# Fitting an antibody to a charged, polar site on an ABM domain

How does an antibody hold a surface that water already solvates well? On this bacterial ABM domain-containing protein, the site combines a largely polar loop with acidic, basic and aromatic side chains nearby. A binder must repay the cost of displacing water through hydrogen bonds, charge pairing and close packing.

The target sequence: MKWLEVIKLRSAGKDSPLLEELLLSIDKFNQRGLVEMKTFHHSALESDWSIHLHWESERPQQNGSSFGLRLAQAFKEFGLVDHSIWIEEEK

The starting antibody Fv: VH: QVHLQQSGAELMKPGASVKISCKATGYDIIFSDMEWVKQRPGHGLEWLGEINPYLGETHYNEKFKGKATFTTDTSSNTAYMQLSSLTSEDSAVYYCSRLDIRNNDSYWGQGTSVTVSS VL: DIVMTQATPSIPVTPGESVSISCRSNKSPSKSSFSRFYYWFLQRPGQSPRLLIFRASNRHSGVPDRFSGSGSGTAFTLRISRVEAADVGIYFCLQDFGLPLTFGAGTKLELK

Numbering runs sequentially along each chain, and the binding loops are called CDRs. Every structure and outcome here is computed, and none is measured in a laboratory. Each design modifies the best design so far and is compared with it.

## 1. Heavy-chain positions 32 and 55

Heavy-chain Ser32 to Leu with Leu55 to Ile would impair recognition of the target: true or false? True, recognition is predicted to suffer.

In CDR-H1, Leu32 rests against the target's Asn30 but cannot hydrogen-bond to it as serine does. In CDR-H2, Ile55 keeps contact with the target's Ser66 and Phe67 but loses Arg70. Either loss could matter, and neither substitution is kept.

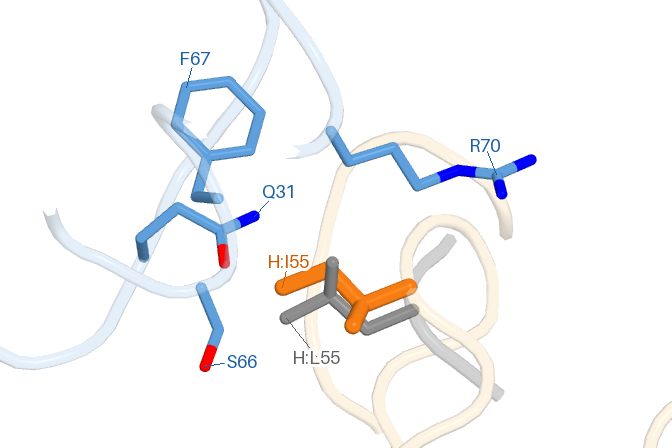
Heavy-chain Leu55 to Ile is shown with the old side chain in gray, the new in orange, and the target's Gln31, Ser66, Phe67 and Arg70 in blue. Only one of the repeated predictions is pictured each time, with dashes for its possible hydrogen bonds; the text goes by what most predictions agree on, which may be fewer bonds.

## 2. Heavy-chain position 30 and light-chain position 101

Does heavy-chain Ile30 to Pro with light-chain Leu101 to Phe weaken or strengthen binding? It greatly weakens predicted binding.

Ile30 only grazes the target's Phe29, while Leu101 in CDR-L3 lies against its Arg32. The variant has no reliable placement. Proline may distort CDR-H1, or phenylalanine may crowd the arginine.

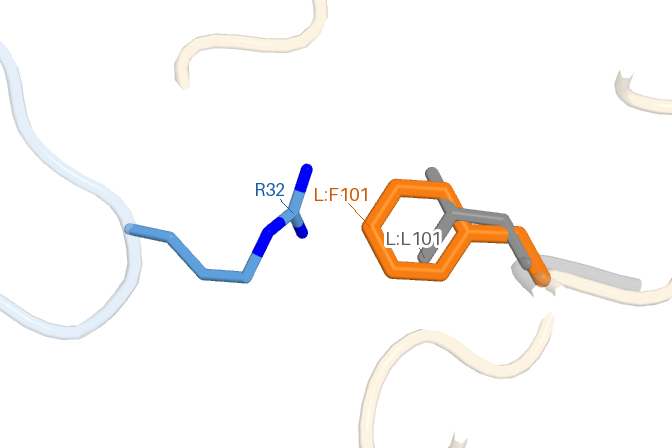
Light-chain Leu101 to Phe is laid onto the earlier design's pose beside the target's Arg32.

## 3. Heavy-chain position 102 and light-chain position 101

Where does heavy-chain Arg102 to His with light-chain Leu101 to Gln stand against the best design so far? It is about level in predicted binding.

In CDR-H3, His102 keeps arginine's hydrogen bond to the target's Phe29 backbone, loses the one to Asp27, and adds packing on Asn30, Val35 and Glu36. Light-chain Gln101 lets go of the target's Arg32. Gains and losses may cancel, and the starting design stays.

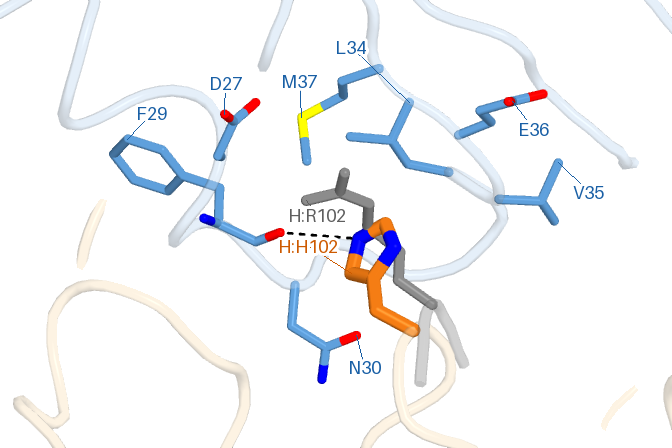
Heavy-chain Arg102 to His appears with the target's Asp27, Phe29, Asn30 and Val35 through Met37.

## 4. Heavy-chain position 102 and light-chain position 37

With heavy-chain Arg102 to Glu and light-chain Phe37 to Trp, does the binder become less sticky toward the target? Yes, it is predicted to be less sticky.

Glutamate cannot donate arginine's hydrogen bonds to the target's Asp27 and Phe29 backbone, and the packing on Met37 goes too. Light-chain position 37 merely brushes the target's Glu56 either way, so the charge reversal is the likelier cause.

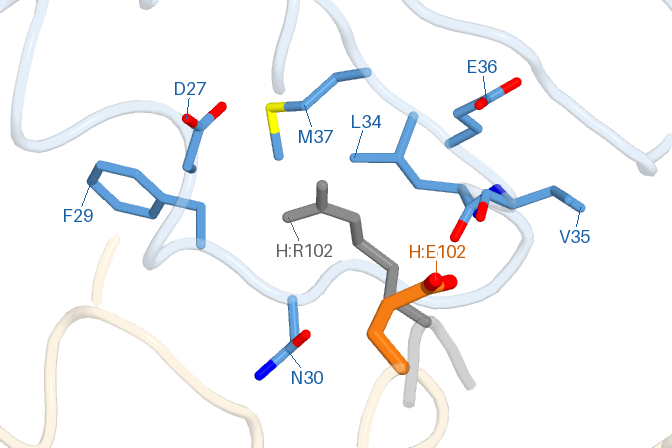
Heavy-chain Arg102 to Glu is drawn with the target's Asp27, Phe29, Asn30, Leu34, Val35 and Met37.

## 5. Heavy-chain positions 54 and 55

Would heavy-chain Tyr54 to Leu with Leu55 to Tyr impair recognition? Yes, predicted recognition falls sharply.

Tyr54 lies against the target's Phe29, Phe67 and Arg70, with Leu55 beside it. The swap preserves composition yet leaves no dependable pose, suggesting that the ring's location matters.

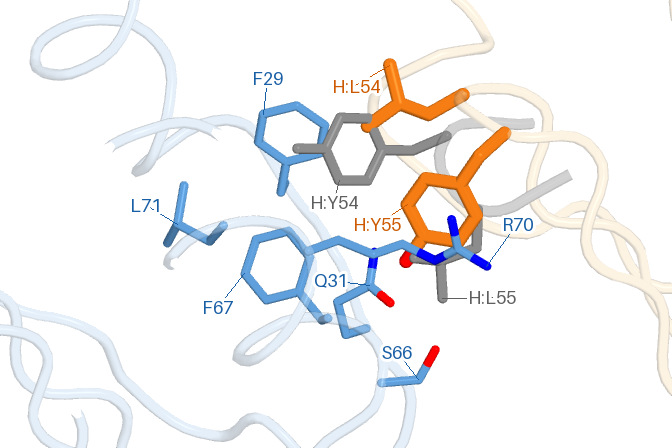
Heavy-chain Tyr54 to Leu and Leu55 to Tyr are shown near the target's Phe29, Ser66, Phe67 and Arg70.

## 6. Heavy-chain positions 32 and 54

Do heavy-chain Ser32 to Phe and Tyr54 to Val strengthen or weaken binding? They weaken it greatly in the prediction.

Phenylalanine removes the hydroxyl that bonds to the target's Asn30, and valine has less reach than the ring it replaces. With the pose uncertain, their effects cannot be separated.

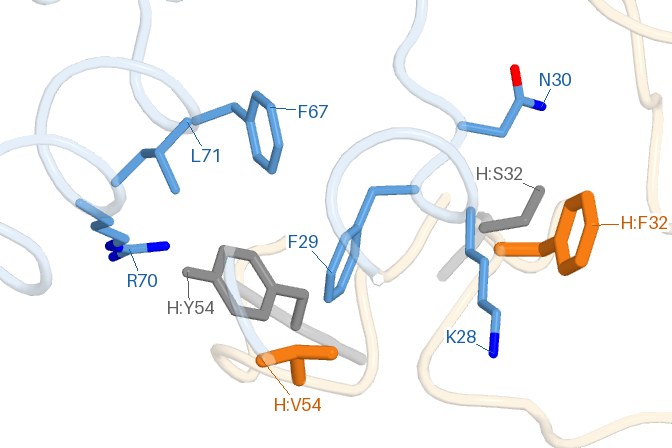
Heavy-chain Ser32 to Phe and Tyr54 to Val appear with the target's Phe29, Asn30, Phe67 and Arg70.

## 7. Heavy-chain position 35

How does heavy-chain Glu35 to Leu compare with the best design so far? Its predicted binding is roughly level.

Glu35 forms a salt bridge with the target's Arg32, whereas leucine makes no lasting contact. Heavy-chain Glu50 and light-chain Asp96 also pair with that arginine, which may make this bridge dispensable. The substitution is not kept.

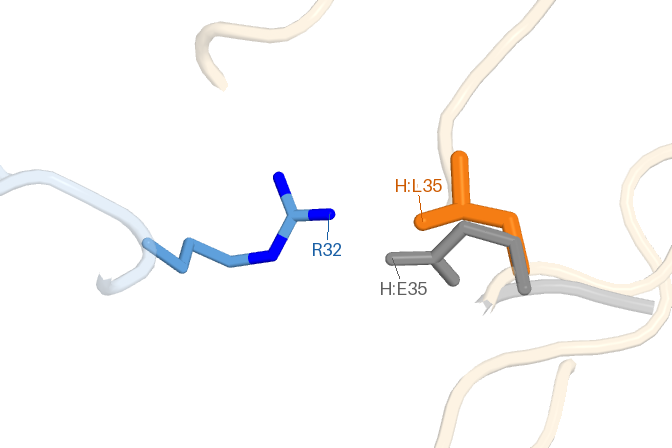
Heavy-chain Glu35 to Leu is drawn beside the target's Arg32.

## 8. Heavy-chain positions 32 and 102

Do heavy-chain Ser32 to Pro and Arg102 to Phe make the binder less sticky? Yes, much less, by the prediction.

Neither new side chain can replace the old hydrogen bonds to the target's Asp27, Phe29 and Asn30. No trustworthy pose emerges, so that explanation remains an inference.

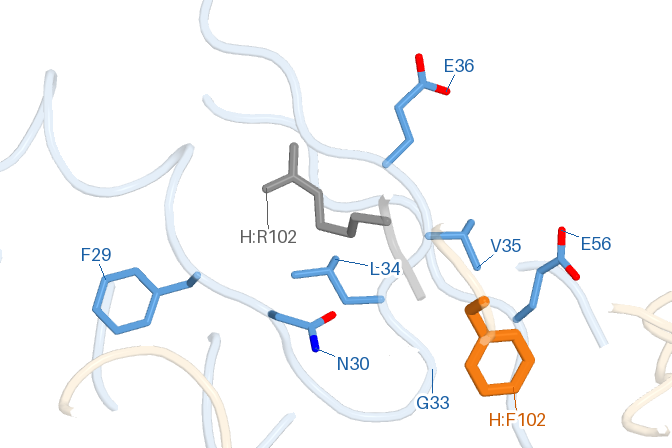
Heavy-chain Arg102 to Phe is laid onto the earlier design's pose near the target's Phe29, Asn30, Leu34 and Val35.

## 9. Heavy-chain position 99 and light-chain position 96

Heavy-chain Leu99 to Arg with light-chain Asp96 to Glu would impair recognition: is that true? No, predicted recognition stays about steady.

Arg99 loses leucine's backbone hydrogen bond to the target's Asn30 and brings positive charge near its Arg32, with which light-chain Glu96 keeps the salt bridge. Heavy-chain Ser32 loses its bond, while heavy-chain Glu57 gains one to the target's Ser66. These contacts do not readily explain the tie, and the starting design stays.

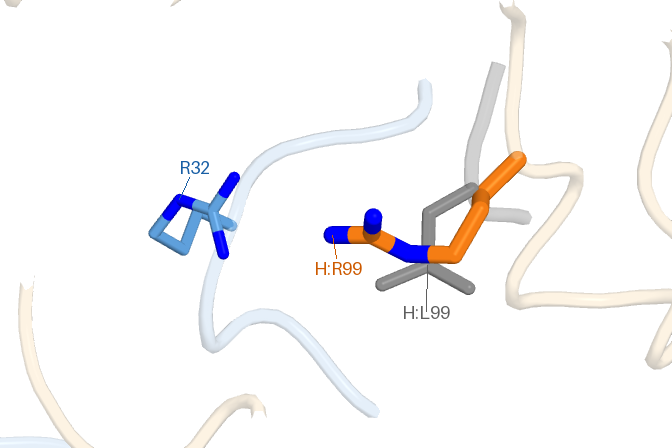
Heavy-chain Leu99 to Arg is shown beside the target's Arg32.

## 10. Heavy-chain positions 32 and 52

Is binding weakened or strengthened by heavy-chain Ser32 to Phe with Asn52 to Val? It is predicted to weaken.

Ser32 and Asn52 hydrogen-bond to the target's Asn30 and Gln31, respectively. Nonpolar replacements probably leave those amides without partners, although the variant cannot be placed with confidence.

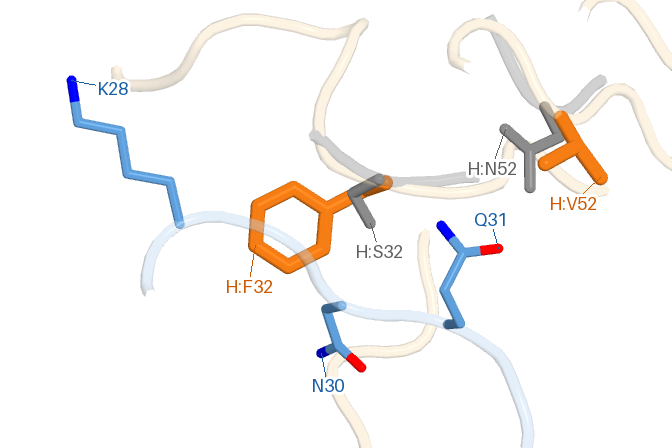
Heavy-chain Ser32 to Phe and Asn52 to Val appear with the target's Lys28, Asn30 and Gln31.

## 11. Heavy-chain position 54

Where does heavy-chain Tyr54 to Ala stand relative to the best design so far? It falls behind in predicted binding.

Alanine keeps the backbone hydrogen bond to the target's Arg70 and still meets Phe29, but no longer packs against Phe67 or Arg70. This lone substitution suggests that the ring earns its place by covering aromatic and arginine surfaces.

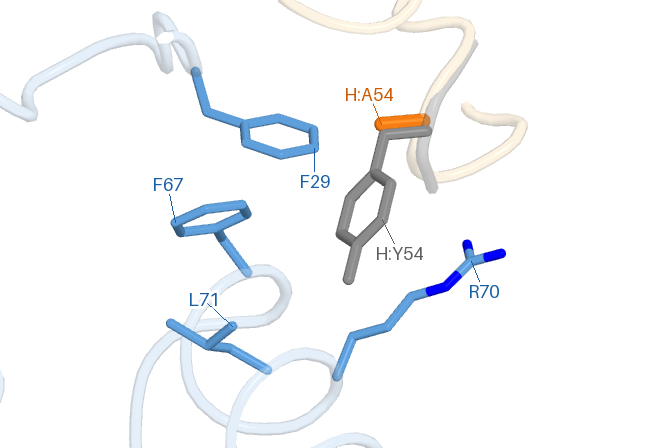
Heavy-chain Tyr54 to Ala is drawn with the target's Phe29, Phe67, Arg70 and Leu71.

## 12. Heavy-chain positions 31 and 103

With heavy-chain Phe31 to Tyr and Asn103 to Arg, is the binder less sticky? No, it is predicted to be stickier.

Tyr31 preserves the packing on the target's Ser25, Lys28 and Phe29 and the backbone bond with Asn30. Asn103 has no stable partner, but Arg103 forms a salt bridge with the target's Asp27 and hydrogen-bonds to its backbone. That pairing is a plausible cause, though it is not tested alone. Both substitutions carry forward.

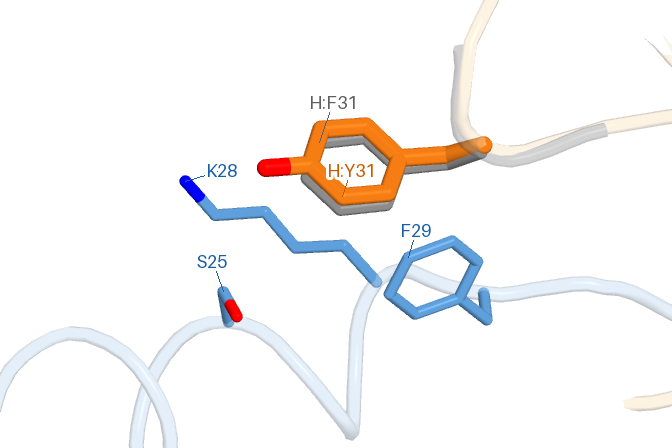
Heavy-chain Phe31 to Tyr is shown with the target's Ser25, Lys28 and Phe29.

## 13. Heavy-chain position 33

Is it true that heavy-chain Asp33 to Pro would impair recognition? No, recognition is predicted to improve.

Aspartate only skims the target's Asn30 and Arg32, and proline only skims Asn30 and Gln31, so contacts do not explain the gain. Proline may stiffen CDR-H1 in a useful shape or spare the cost of burying a charge. It carries forward.

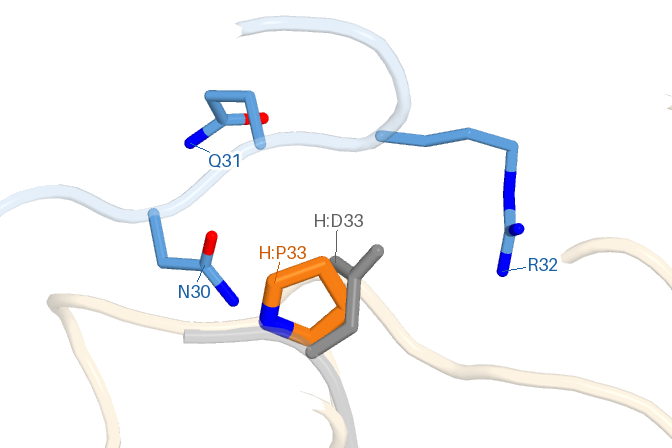
Heavy-chain Asp33 to Pro appears beside the target's Asn30, Gln31 and Arg32.

## 14. Heavy-chain position 31

Does heavy-chain Tyr31 to Trp weaken or strengthen binding? It weakens predicted binding.

Tryptophan keeps the backbone bond with the target's Asn30 and the packing on Lys28 and Phe29, but loses Ser25. Its fused rings may fit less well than the single ring of phenylalanine or tyrosine, and Tyr31 stays.

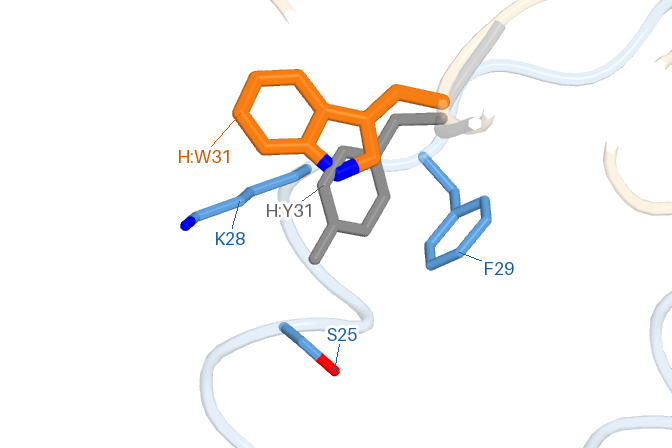
Heavy-chain Tyr31 to Trp is drawn with the target's Ser25, Lys28 and Phe29.

## 15. Heavy-chain position 32 and light-chain position 55

Where do heavy-chain Ser32 to Gln and light-chain Arg55 to Ile leave the binder? They leave it far behind the best design so far in predicted binding.

Gln32 still hydrogen-bonds to the target's Asn30, but the pose moves and heavy-chain Arg102 loses its hold on the target's Asp27. Light-chain position 55 has no persistent contact either way. Glutamine may be too long, though an indirect effect of isoleucine remains possible.

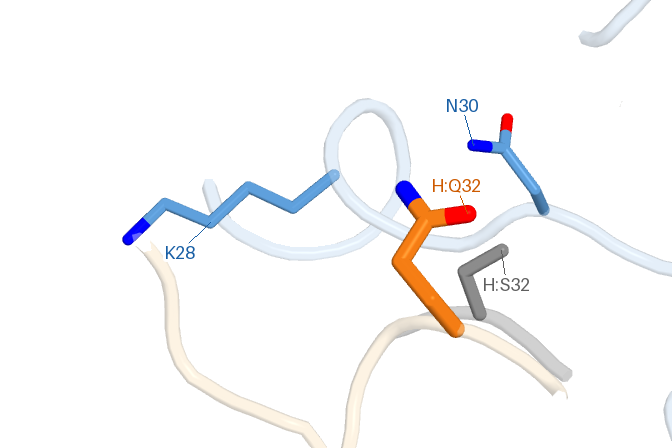
Heavy-chain Ser32 to Gln is shown with the target's Lys28 and Asn30.

## 16. Heavy-chain position 54 and light-chain position 97

Would heavy-chain Tyr54 to Arg with light-chain Phe97 to Tyr make the binder less sticky? Yes, it is expected to be far less sticky.

Arg54 hardly reaches the target's Phe29 and abandons Phe67 and Arg70, perhaps repelled by the latter. Heavy-chain Arg103 also loses its salt bridge. Light-chain Tyr97 gains packing on the target's Glu58, apparently too little to compensate.

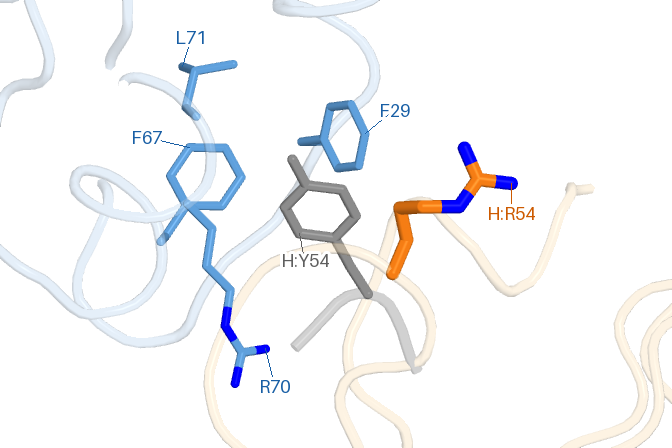
Heavy-chain Tyr54 to Arg appears with the target's Phe29, Phe67, Arg70 and Leu71.

## 17. Light-chain positions 36 and 96

Light-chain Arg36 to Ser with Asp96 to Ser would impair recognition: true or false? False, predicted recognition improves.

In CDR-L1, Ser36 trades a salt bridge with the target's Glu56 for a hydrogen bond. Light-chain Ser33 now bonds to Glu56 too, and light-chain Phe37 settles against the target's Gly33. Asp96 by now only grazes the target's Arg32, as does its replacement. Smaller side chains may let the light chain sit closer, and both carry forward.

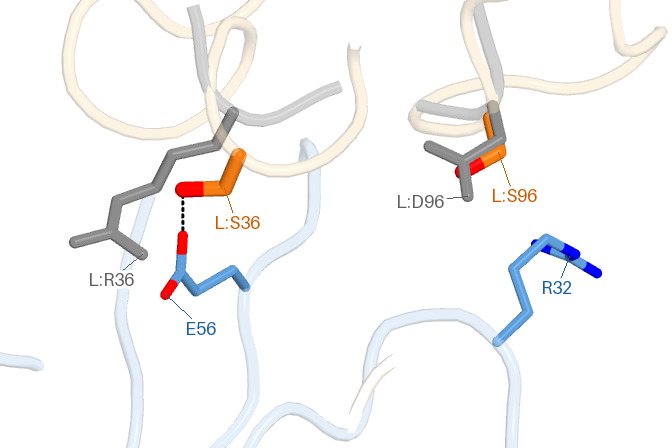
Light-chain Arg36 to Ser and Asp96 to Ser are drawn with the target's Arg32 and Glu56.

## 18. Heavy-chain position 50

Does heavy-chain Glu50 to Trp strengthen or weaken binding? It weakens predicted binding severely.

Tryptophan lies against the target's Arg32 but cannot replace the salt bridge. Light-chain Ser30 and Ser33 also lose hold of the target's Met1 and Glu56, respectively. Lost charge and added bulk may both contribute, and Glu50 stays.

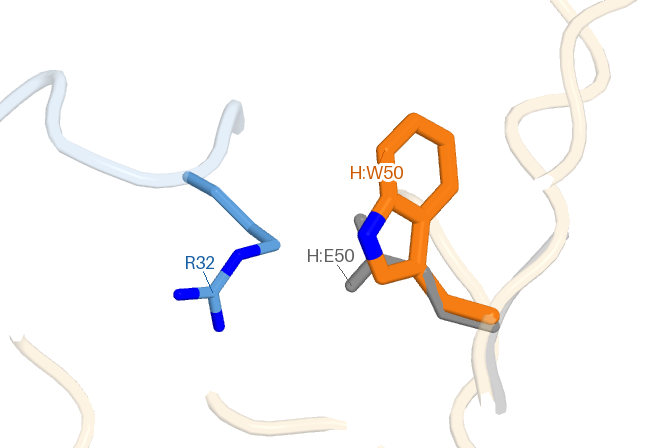
Heavy-chain Glu50 to Trp is shown beside the target's Arg32.

## What this target wants

Design 17 is the best overall, with a confidently modelled interface and predicted binding far ahead of the start. It carries heavy-chain Tyr31, Pro33 and Arg103 and light-chain Ser36 and Ser96.

Its sequence: VH: QVHLQQSGAELMKPGASVKISCKATGYDIIYSPMEWVKQRPGHGLEWLGEINPYLGETHYNEKFKGKATFTTDTSSNTAYMQLSSLTSEDSAVYYCSRLDIRRNDSYWGQGTSVTVSS VL: DIVMTQATPSIPVTPGESVSISCRSNKSPSKSSFSSFYYWFLQRPGQSPRLLIFRASNRHSGVPDRFSGSGSGTAFTLRISRVEAADVGIYFCLQSFGLPLTFGAGTKLELK

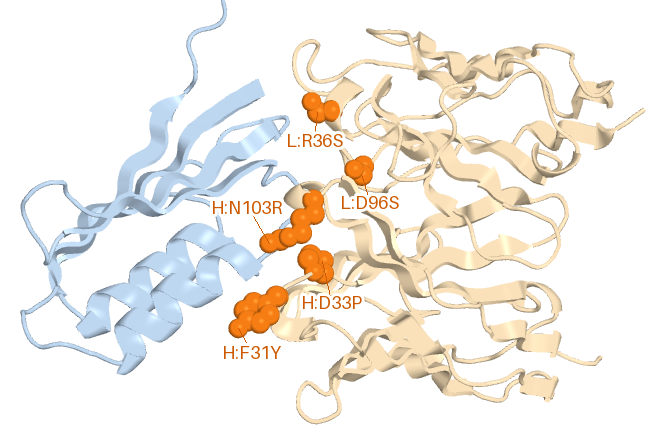
The whole final complex shows the target in pale blue, the binder in pale orange, and side chains that differ from the start as orange spheres.

The predictions favor meeting the target's Asn30 and Gln31 with compact polar side chains, heavy-chain Ser32 and Asn52, alongside Pro33. They favor tyrosine at heavy-chain positions 31 and 54 around the target's Phe29, with Tyr54 and Leu55 covering its Phe67 and Arg70.

Among charges, they favor heavy-chain Glu50 against the target's Arg32, and heavy-chain Arg102 and Arg103 at its Asp27. Heavy-chain Glu35 appears dispensable. At the target's Glu56, small hydroxyl side chains from CDR-L1 serve well.

The predictions disfavor tryptophan at heavy-chain position 31 or 50 and loss of the ring at 54. Replacing heavy-chain Ser32, or putting glutamate or phenylalanine at heavy-chain 102, also looks best avoided, although that evidence comes only from paired substitutions.